# Minibinder changes against a pentapeptide repeat protein

The target was a pentapeptide repeat-containing protein from Pseudomonadota.

Target sequence: MPRRRPALADLANADLSGADLTGAKLARADLRHANLTGAKLTSADLDGARMSTAFMGGTRLEGASLRGTDLSFVRAAKARFDRSDMTAATLEKALLKGASFQDARFINTDLMEAKFYEADLERAVMDGVQLRFAVFQDAWMKDCRGCPTHWQNGDTVWQTEERERQRNQ

Starting binder sequence: DDEFLEHAEDYREELLEELQEILKSDNPEYRKKAKEYIEKLKKVDLKDSKKAFALLMEVMKFIKVATQ

Predicted complex (target, then binder):
Amino acid sequence: MPRRRPALADLANADLSGADLTGAKLARADLRHANLTGAKLTSADLDGARMSTAFMGGTRLEGASLRGTDLSFVRAAKARFDRSDMTAATLEKALLKGASFQDARFINTDLMEAKFYEADLERAVMDGVQLRFAVFQDAWMKDCRGCPTHWQNGDTVWQTEERERQRNQ
Amino acid sequence: DDEFLEHAEDYREELLEELQEILKSDNPEYRKKAKEYIEKLKKVDLKDSKKAFALLMEVMKFIKVATQ
């Protein structure tokens, strides 16, 4: 087994805006800085892909496999991740305003400083996630297992201590 | 192309907000570059999608460096 596998596709900086990539096999692809605005990646295999800093506004990722994927710093407002699997992915500092995650899986996912303003997390599963400094203002969390429901007021994840002290007085 | 244009203004506004925060950086080099990128983003014609995207990408690369 090789100690390090090369990227399978080199799409760094590529302009894929609006592209139909449904079911694409993009495991370990290099998509850093790519323009994926409005691209259709429904059911794509993106396991291990490097997508840091990609522009993903409105990108369709329903049912995509994103295991171990680097989505750090993505601009993914209004992107659709419904039913996607983000096990072991990182979304560190991702902007996800208004994005949809219905039935999505965040298993051992790094969400540090991720911004989920107005995101739809209905029926999502969060287990083993890193939530430090993440923001969930106005996120919809109906039937979400493991979602940080007490943080929907706009406080960052680390501000709970003062409110709990006040409540216990 | 059409998909990009639908989101280009949102990208510009998002990046401008982040650059405004970088103007508060203790690093004078970052403050200088942030000022330069703010002016470039305000001037770019978003309908020239190749030029606009190239600038957005360059700015995002800077923001990642300046905020890590």

All structures and binding effects described here were computed, and none was measured.

## The flanks of the site

The first mutant combined Glu14→Asn and Lys61→Glu. Glu14, on binder helix 1, lay against the target's Leu95, and Lys61, on helix 3, against its His33. The model gave severely impaired binding relative to the starting design, our baseline. No reliable placement emerged, so neither change could be singled out.

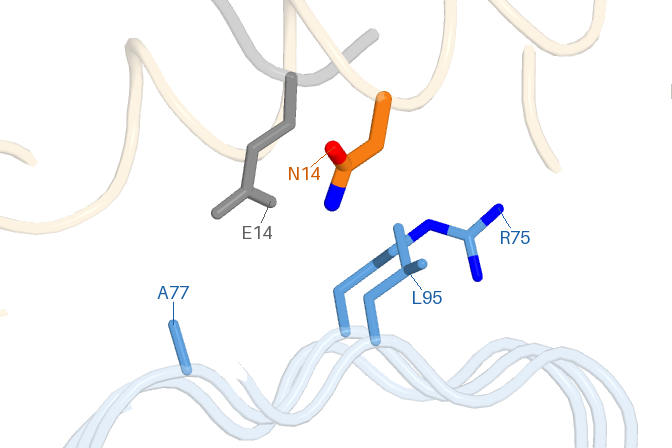
Glu14→Asn is shown with the old side chain gray, the new one orange, and target residues Arg75, Ala77 and Leu95 blue. Each close-up shows one of several predicted models, with close polar atoms joined by dashes; the text goes by what most predictions agree on, which may be fewer bonds.

Glu18→Gln and Lys61→Gln neutralized a helix 1 glutamate paired with the target's Arg75 and the lysine beside its His33. Interaction was predicted to be strongly disfavoured. The complex was poorly defined; losing the salt bridge may have mattered, but both mutants so far had also lost Lys61.

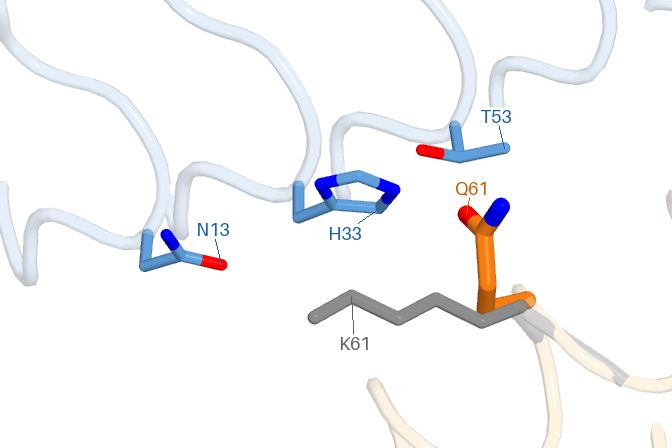
Lys61→Gln is overlaid on the baseline pose beside target Asn13, His33 and Thr53.

## Around the target's Thr53 and Phe55

Lys64→Tyr replaced a helix 3 lysine that hydrogen-bonded to the target's Ser52 and lay along its Thr53 and Phe73. The change hurt predicted binding. Tyrosine still covered Thr53 and Phe73 but lacked the hydrogen bond. Binder His7 reached target Lys78, while binder Glu3 left target Gly18 and binder Thr67 lost its backbone bond to target Lys93. In this background, the ring apparently did not repay those losses.

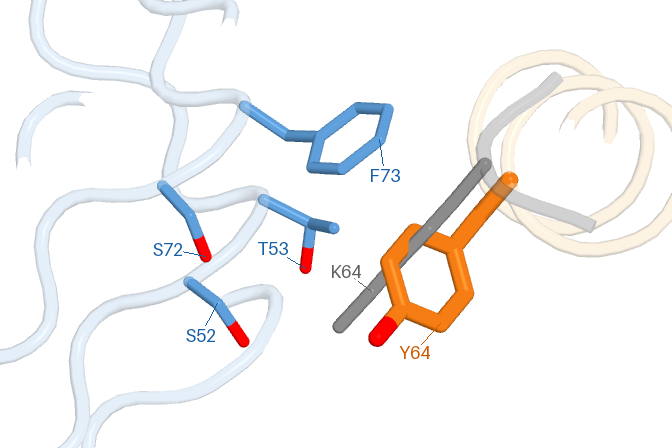
Lys64→Tyr appears with target Ser52, Thr53, Ser72 and Phe73.

Tyr11→Trp came with Phe53→His. Binder Tyr11, on helix 1, nestled among the target's Thr37, Phe55, Gly57 and Arg75, hydrogen-bonding to Thr37 and the Gly57 backbone. Binder Phe53, on helix 3, touched target Asn35 and Phe55. The calculation returned much poorer binding, with no trustworthy geometry. Tryptophan is bulkier and lacks the hydroxyl, and histidine is more polar than phenylalanine, so either could have been responsible.

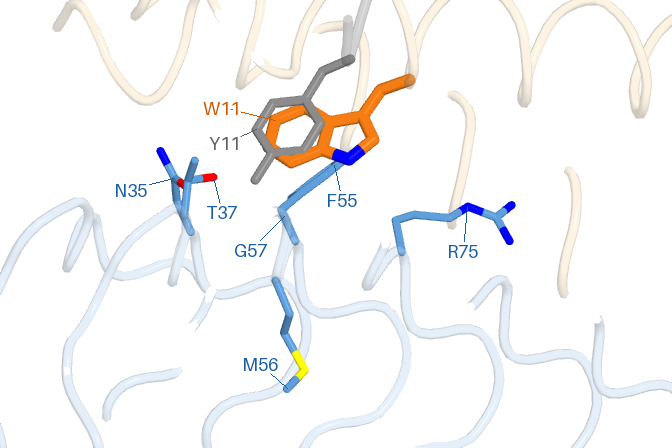
Tyr11→Trp is drawn among target Asn35, Thr37, Phe55, Met56, Gly57 and Arg75.

Met60→Asn altered a helix 3 residue lying between the target's Thr53, Phe55, Phe73 and Arg75. In the model, association was heavily disfavoured, and the binder found no settled position. With the surrounding residues unchanged, the short amide probably left too much nonpolar surface uncovered.

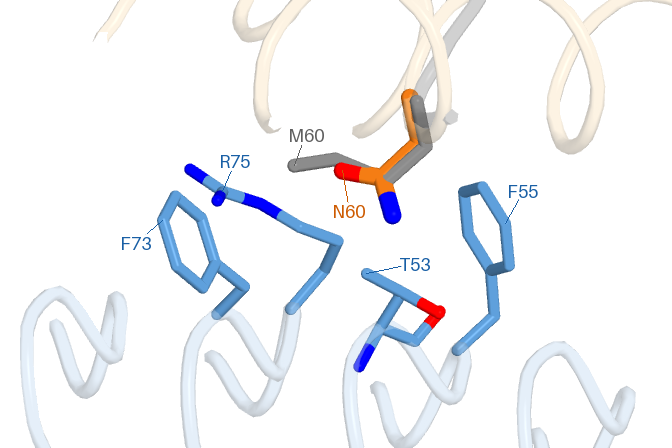
Met60→Asn is overlaid on the baseline pose with target Thr53, Phe55, Phe73 and Arg75.

Phe4→Val and Tyr11→Phe both fell on helix 1, where the Phe4 backbone bonded to target Ser17 and Tyr11 to target Thr37 and Gly57. Together they badly hurt computed binding and left the docking uncertain. Removal of the tyrosine hydroxyl was a plausible cause, though valine, a poor helix former, may have contributed.

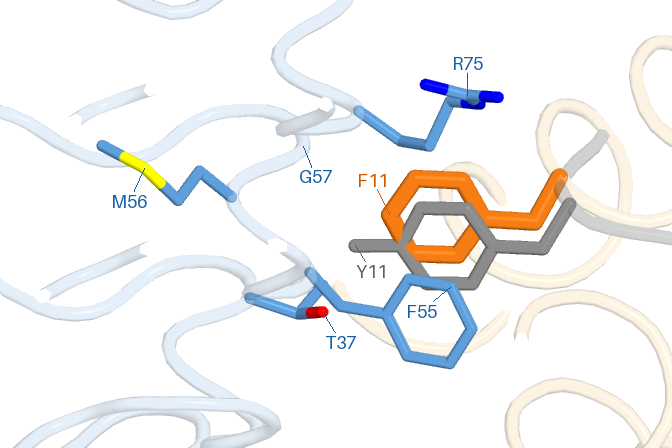
Tyr11→Phe is shown against target Thr37, Phe55, Met56, Gly57 and Arg75.

Tyr11→Ser changed only that tyrosine, which had spanned the target surface from Thr37 to Arg75. The prediction was greatly weakened binding. Serine touched just the target's Phe55, and the tyrosine's hydrogen bonds were gone. Shifts elsewhere, including a new salt bridge from binder Glu6 to target Lys78, did not compensate. A hydroxyl seemed to be of little use without a ring to carry it into place.

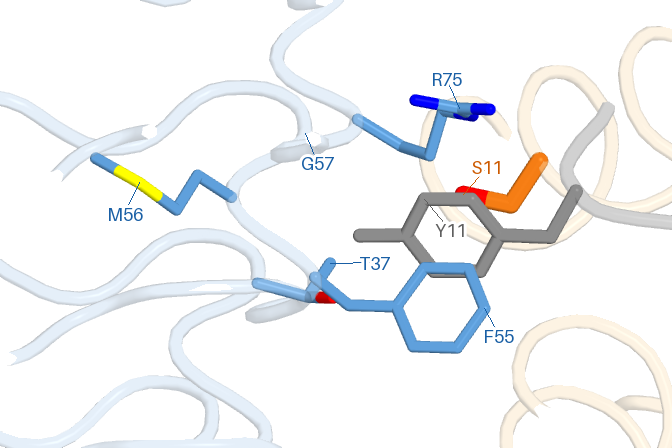
Tyr11→Ser appears with target Thr37, Phe55, Met56, Gly57 and Arg75.

Met60→Asn and Lys64→Tyr were then made together, still on the starting design, replacing neighbours one helical turn apart that both touched target Thr53 and Phe73. Interaction was predicted to be favoured, and this mutant became the baseline.

Asn60 hydrogen-bonded to the target's Thr53 backbone and Arg75 while touching its Phe55, and Tyr64 covered its Thr53 and Phe73. On helix 1, Glu6 and Glu14 gained salt bridges to target Lys78 and Arg75, respectively, although some outlying contacts disappeared. Each change alone had lowered predicted binding, so the benefit belonged to the pair. Perhaps the ring supplied the nonpolar cover that methionine had provided, while the smaller asparagine gave it room and added polar anchoring.

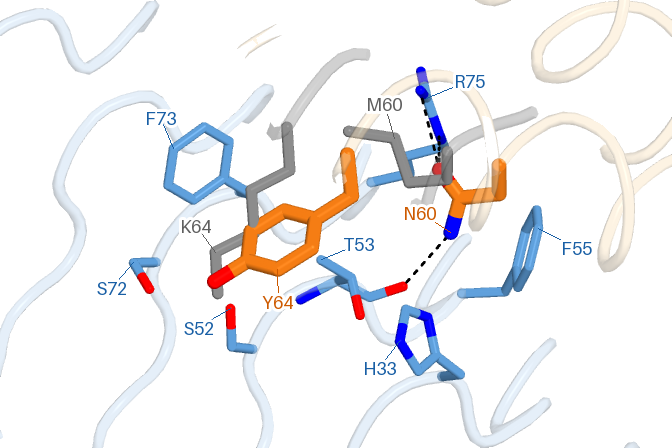
Met60→Asn and Lys64→Tyr are drawn with target His33, Ser52, Thr53, Phe55, Ser72, Phe73 and Arg75.

On this baseline, Tyr11→Trp was paired with Lys61→Leu. Tyr11 had kept its bonds to target Thr37 and Gly57, and Lys61 now hydrogen-bonded to target Asn13 besides touching His33. The changes sharply reduced modelled binding, and no dependable arrangement was found. Both removed hydrogen-bonding groups, which may explain the loss, but their shares could not be separated.

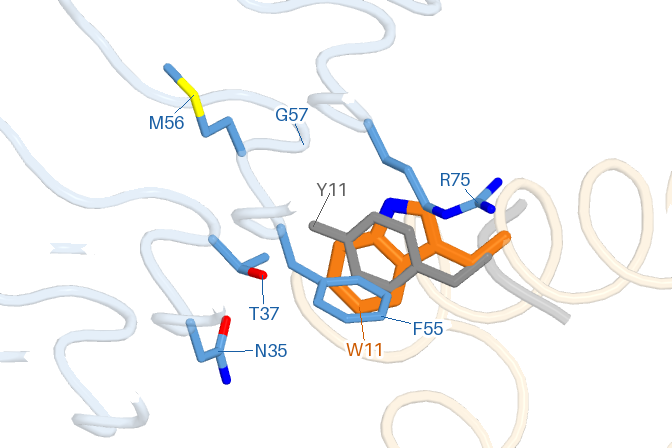
Tyr11→Trp is shown with target Asn35, Thr37, Phe55, Met56, Gly57 and Arg75.

Phe53→Val and Tyr64→His altered two rings on binder helix 3, the first resting on target Asn35 and the second on target Thr53 and Phe73. The model reported far weaker binding. Valine only grazed the target's Asp15 and Asn35, while histidine met its His33 and Thr53 and no longer reached Phe73. The salt bridges to target Lys78 and the hydrogen bond to target Asn13 also vanished. The smaller side chains probably seated the helix less well.

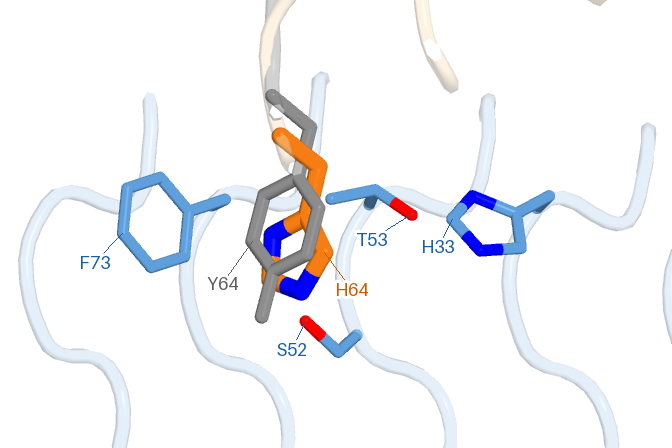
Tyr64→His appears beside target His33, Ser52, Thr53 and Phe73.

## The edge by the target's Lys78 and Leu95

Glu6→His replaced a helix 1 glutamate that formed a salt bridge with target Lys78. Computed association was favoured, and His6 joined the baseline. The histidine made no persistent contact with the target, and the only gain was binder Glu3 touching target Gly38, so the contacts did not really explain the result. Binder Asp10 also paired with Lys78, which may have made Glu6 dispensable.

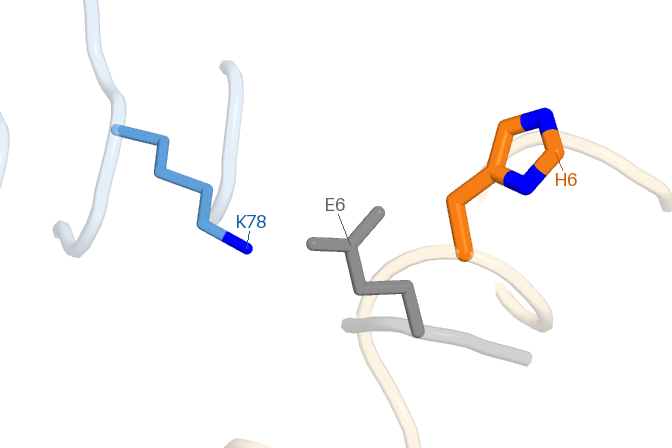
Glu6→His is drawn with target Lys78.

Glu14→Tyr came with Met57→Thr. Glu14 had bridged to the target's Arg75 and touched its Leu95, while Met57, on helix 3, leaned on its Asn13. The pair did great harm to predicted binding, leaving the binder's position unresolved. The lost charge pairing, or a short, branched threonine within a helix, could have accounted for it.

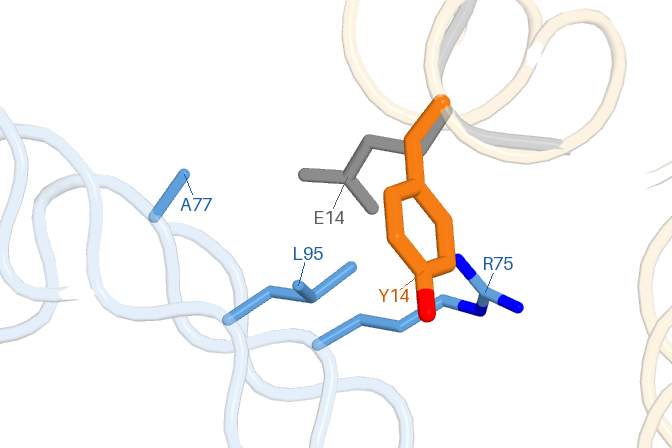
Glu14→Tyr is overlaid on the baseline pose near target Arg75, Ala77 and Leu95.

## The centre, from target Asn35 to Arg75

Leu15→Met and Phe53→Met involved both contacting helices: Leu15 on helix 1 touched target Arg75, and Phe53 lay on target Asn35 and Phe55. The model gave improved binding, and both were carried into the baseline. Met15 reached the target's Phe55 as well as Arg75, and Met53 kept the phenylalanine's partners. Binder Met57 also closed onto Phe55, while binder Tyr11 eased off target Thr37 but retained the hydrogen bond. Flexible methionines may have fitted around the Phe55 ring more closely, though neither change was tested alone.

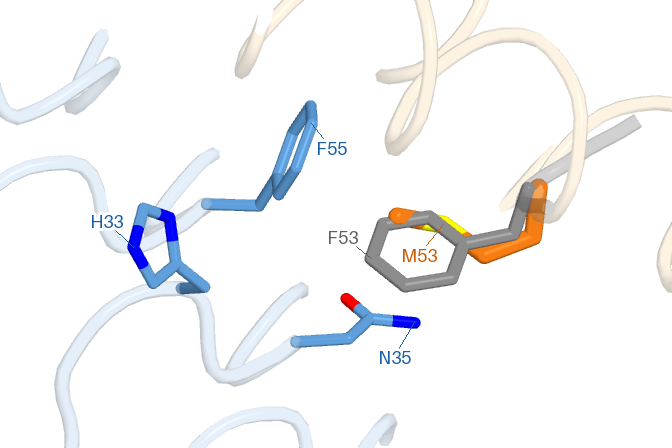
Phe53→Met is shown with target His33, Asn35 and Phe55.

Met53→Glu put a charge where methionine had contacted target Asn35 and Phe55. Interaction was predicted to be disfavoured. Glutamate hydrogen-bonded to Asn35, but gave up Phe55 and sat close to the target's Asp15. Repulsion between the acids and the lost nonpolar contact likely outweighed the new bond.

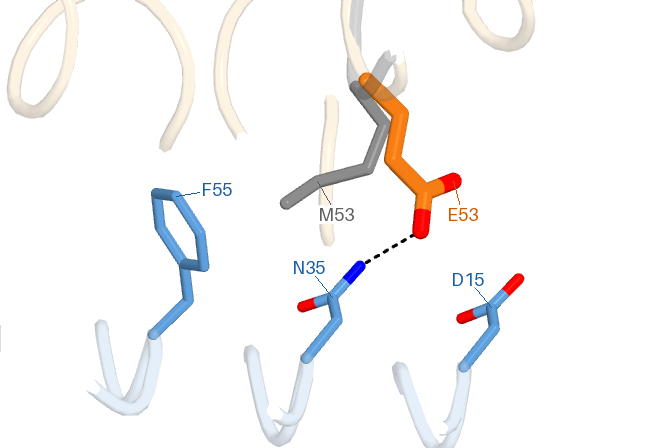
Met53→Glu appears beside target Asp15, Asn35 and Phe55.

Tyr11→Trp was next combined with Ile63→Thr. Tyr11 still bonded to target Thr37 and Gly57, whereas Ile63, on helix 3, only brushed target Arg75. These changes severely hurt computed binding. Tryptophan lay against the target's Thr37, Phe55 and Arg75 without the hydrogen bonds, and binder Asp10 lost its bridge to target Lys78. Thr63 remained as marginal as isoleucine, making position 11 the likelier cause, although an effect on helix 3 could not be excluded.

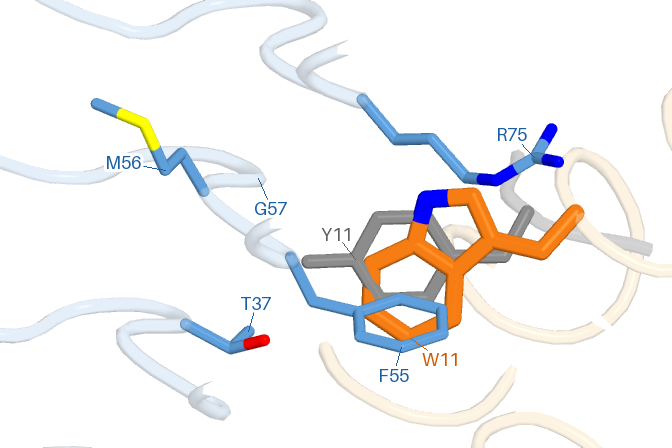
Tyr11→Trp is drawn against target Thr37, Phe55, Met56, Gly57 and Arg75.

Tyr11→Lys exchanged the ring between target Phe55, Gly57 and Arg75 for a flexible, charged chain. The calculation showed greatly impaired binding and no convincing complex. Lysine presumably could not reproduce the ring and its rigidly held hydroxyl, and would have brought a positive charge near Arg75.

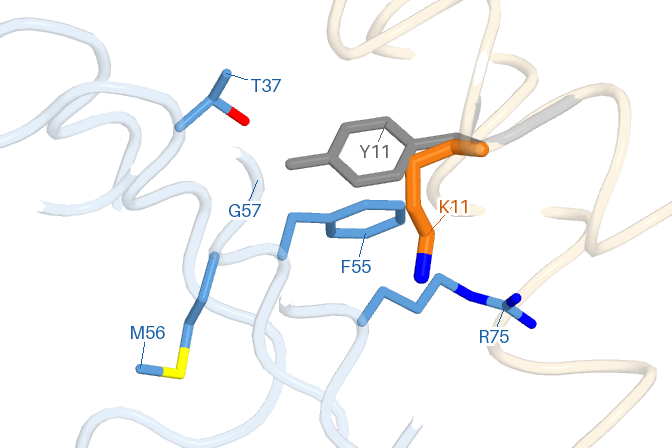
Tyr11→Lys is overlaid on the baseline pose with target Thr37, Phe55, Met56, Gly57 and Arg75.

## The whole interface

The best design carried Glu6→His, Leu15→Met, Phe53→Met, Met60→Asn and Lys64→Tyr. Its predicted binding was far better than the starting design's, and its interface was modelled with confidence.

Final binder sequence: DDEFLHHAEDYREEMLEELQEILKSDNPEYRKKAKEYIEKLKKVDLKDSKKAMALLMEVNKFIYVATQ

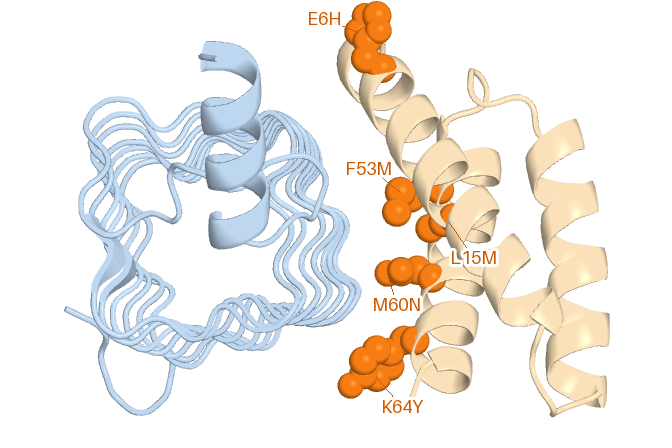
The final complex is shown with the target pale blue, the binder pale orange, and side chains that differ from the start as orange spheres.

The predictions favoured a binder built around the target's Phe55 and Arg75. On helix 1, that meant tyrosine at position 11, bonded to target Thr37 and the Gly57 backbone; every mutant replacing it fared far worse. Acids at binder positions 14 and 18 paired with Arg75, and Asp10 with target Lys78, whereas position 6 needed no acid. Nonpolar side chains at binder positions 15, 53, 56 and 57 surrounded Phe55.

On helix 3, the predictions favoured Asn60 and Tyr64 only as a pair. They also supported keeping Lys61, although it, like Glu14 and Glu18, was never changed alone. They argued against an acid at binder position 53, near target Asp15, and against shrinking positions 53 and 64 together.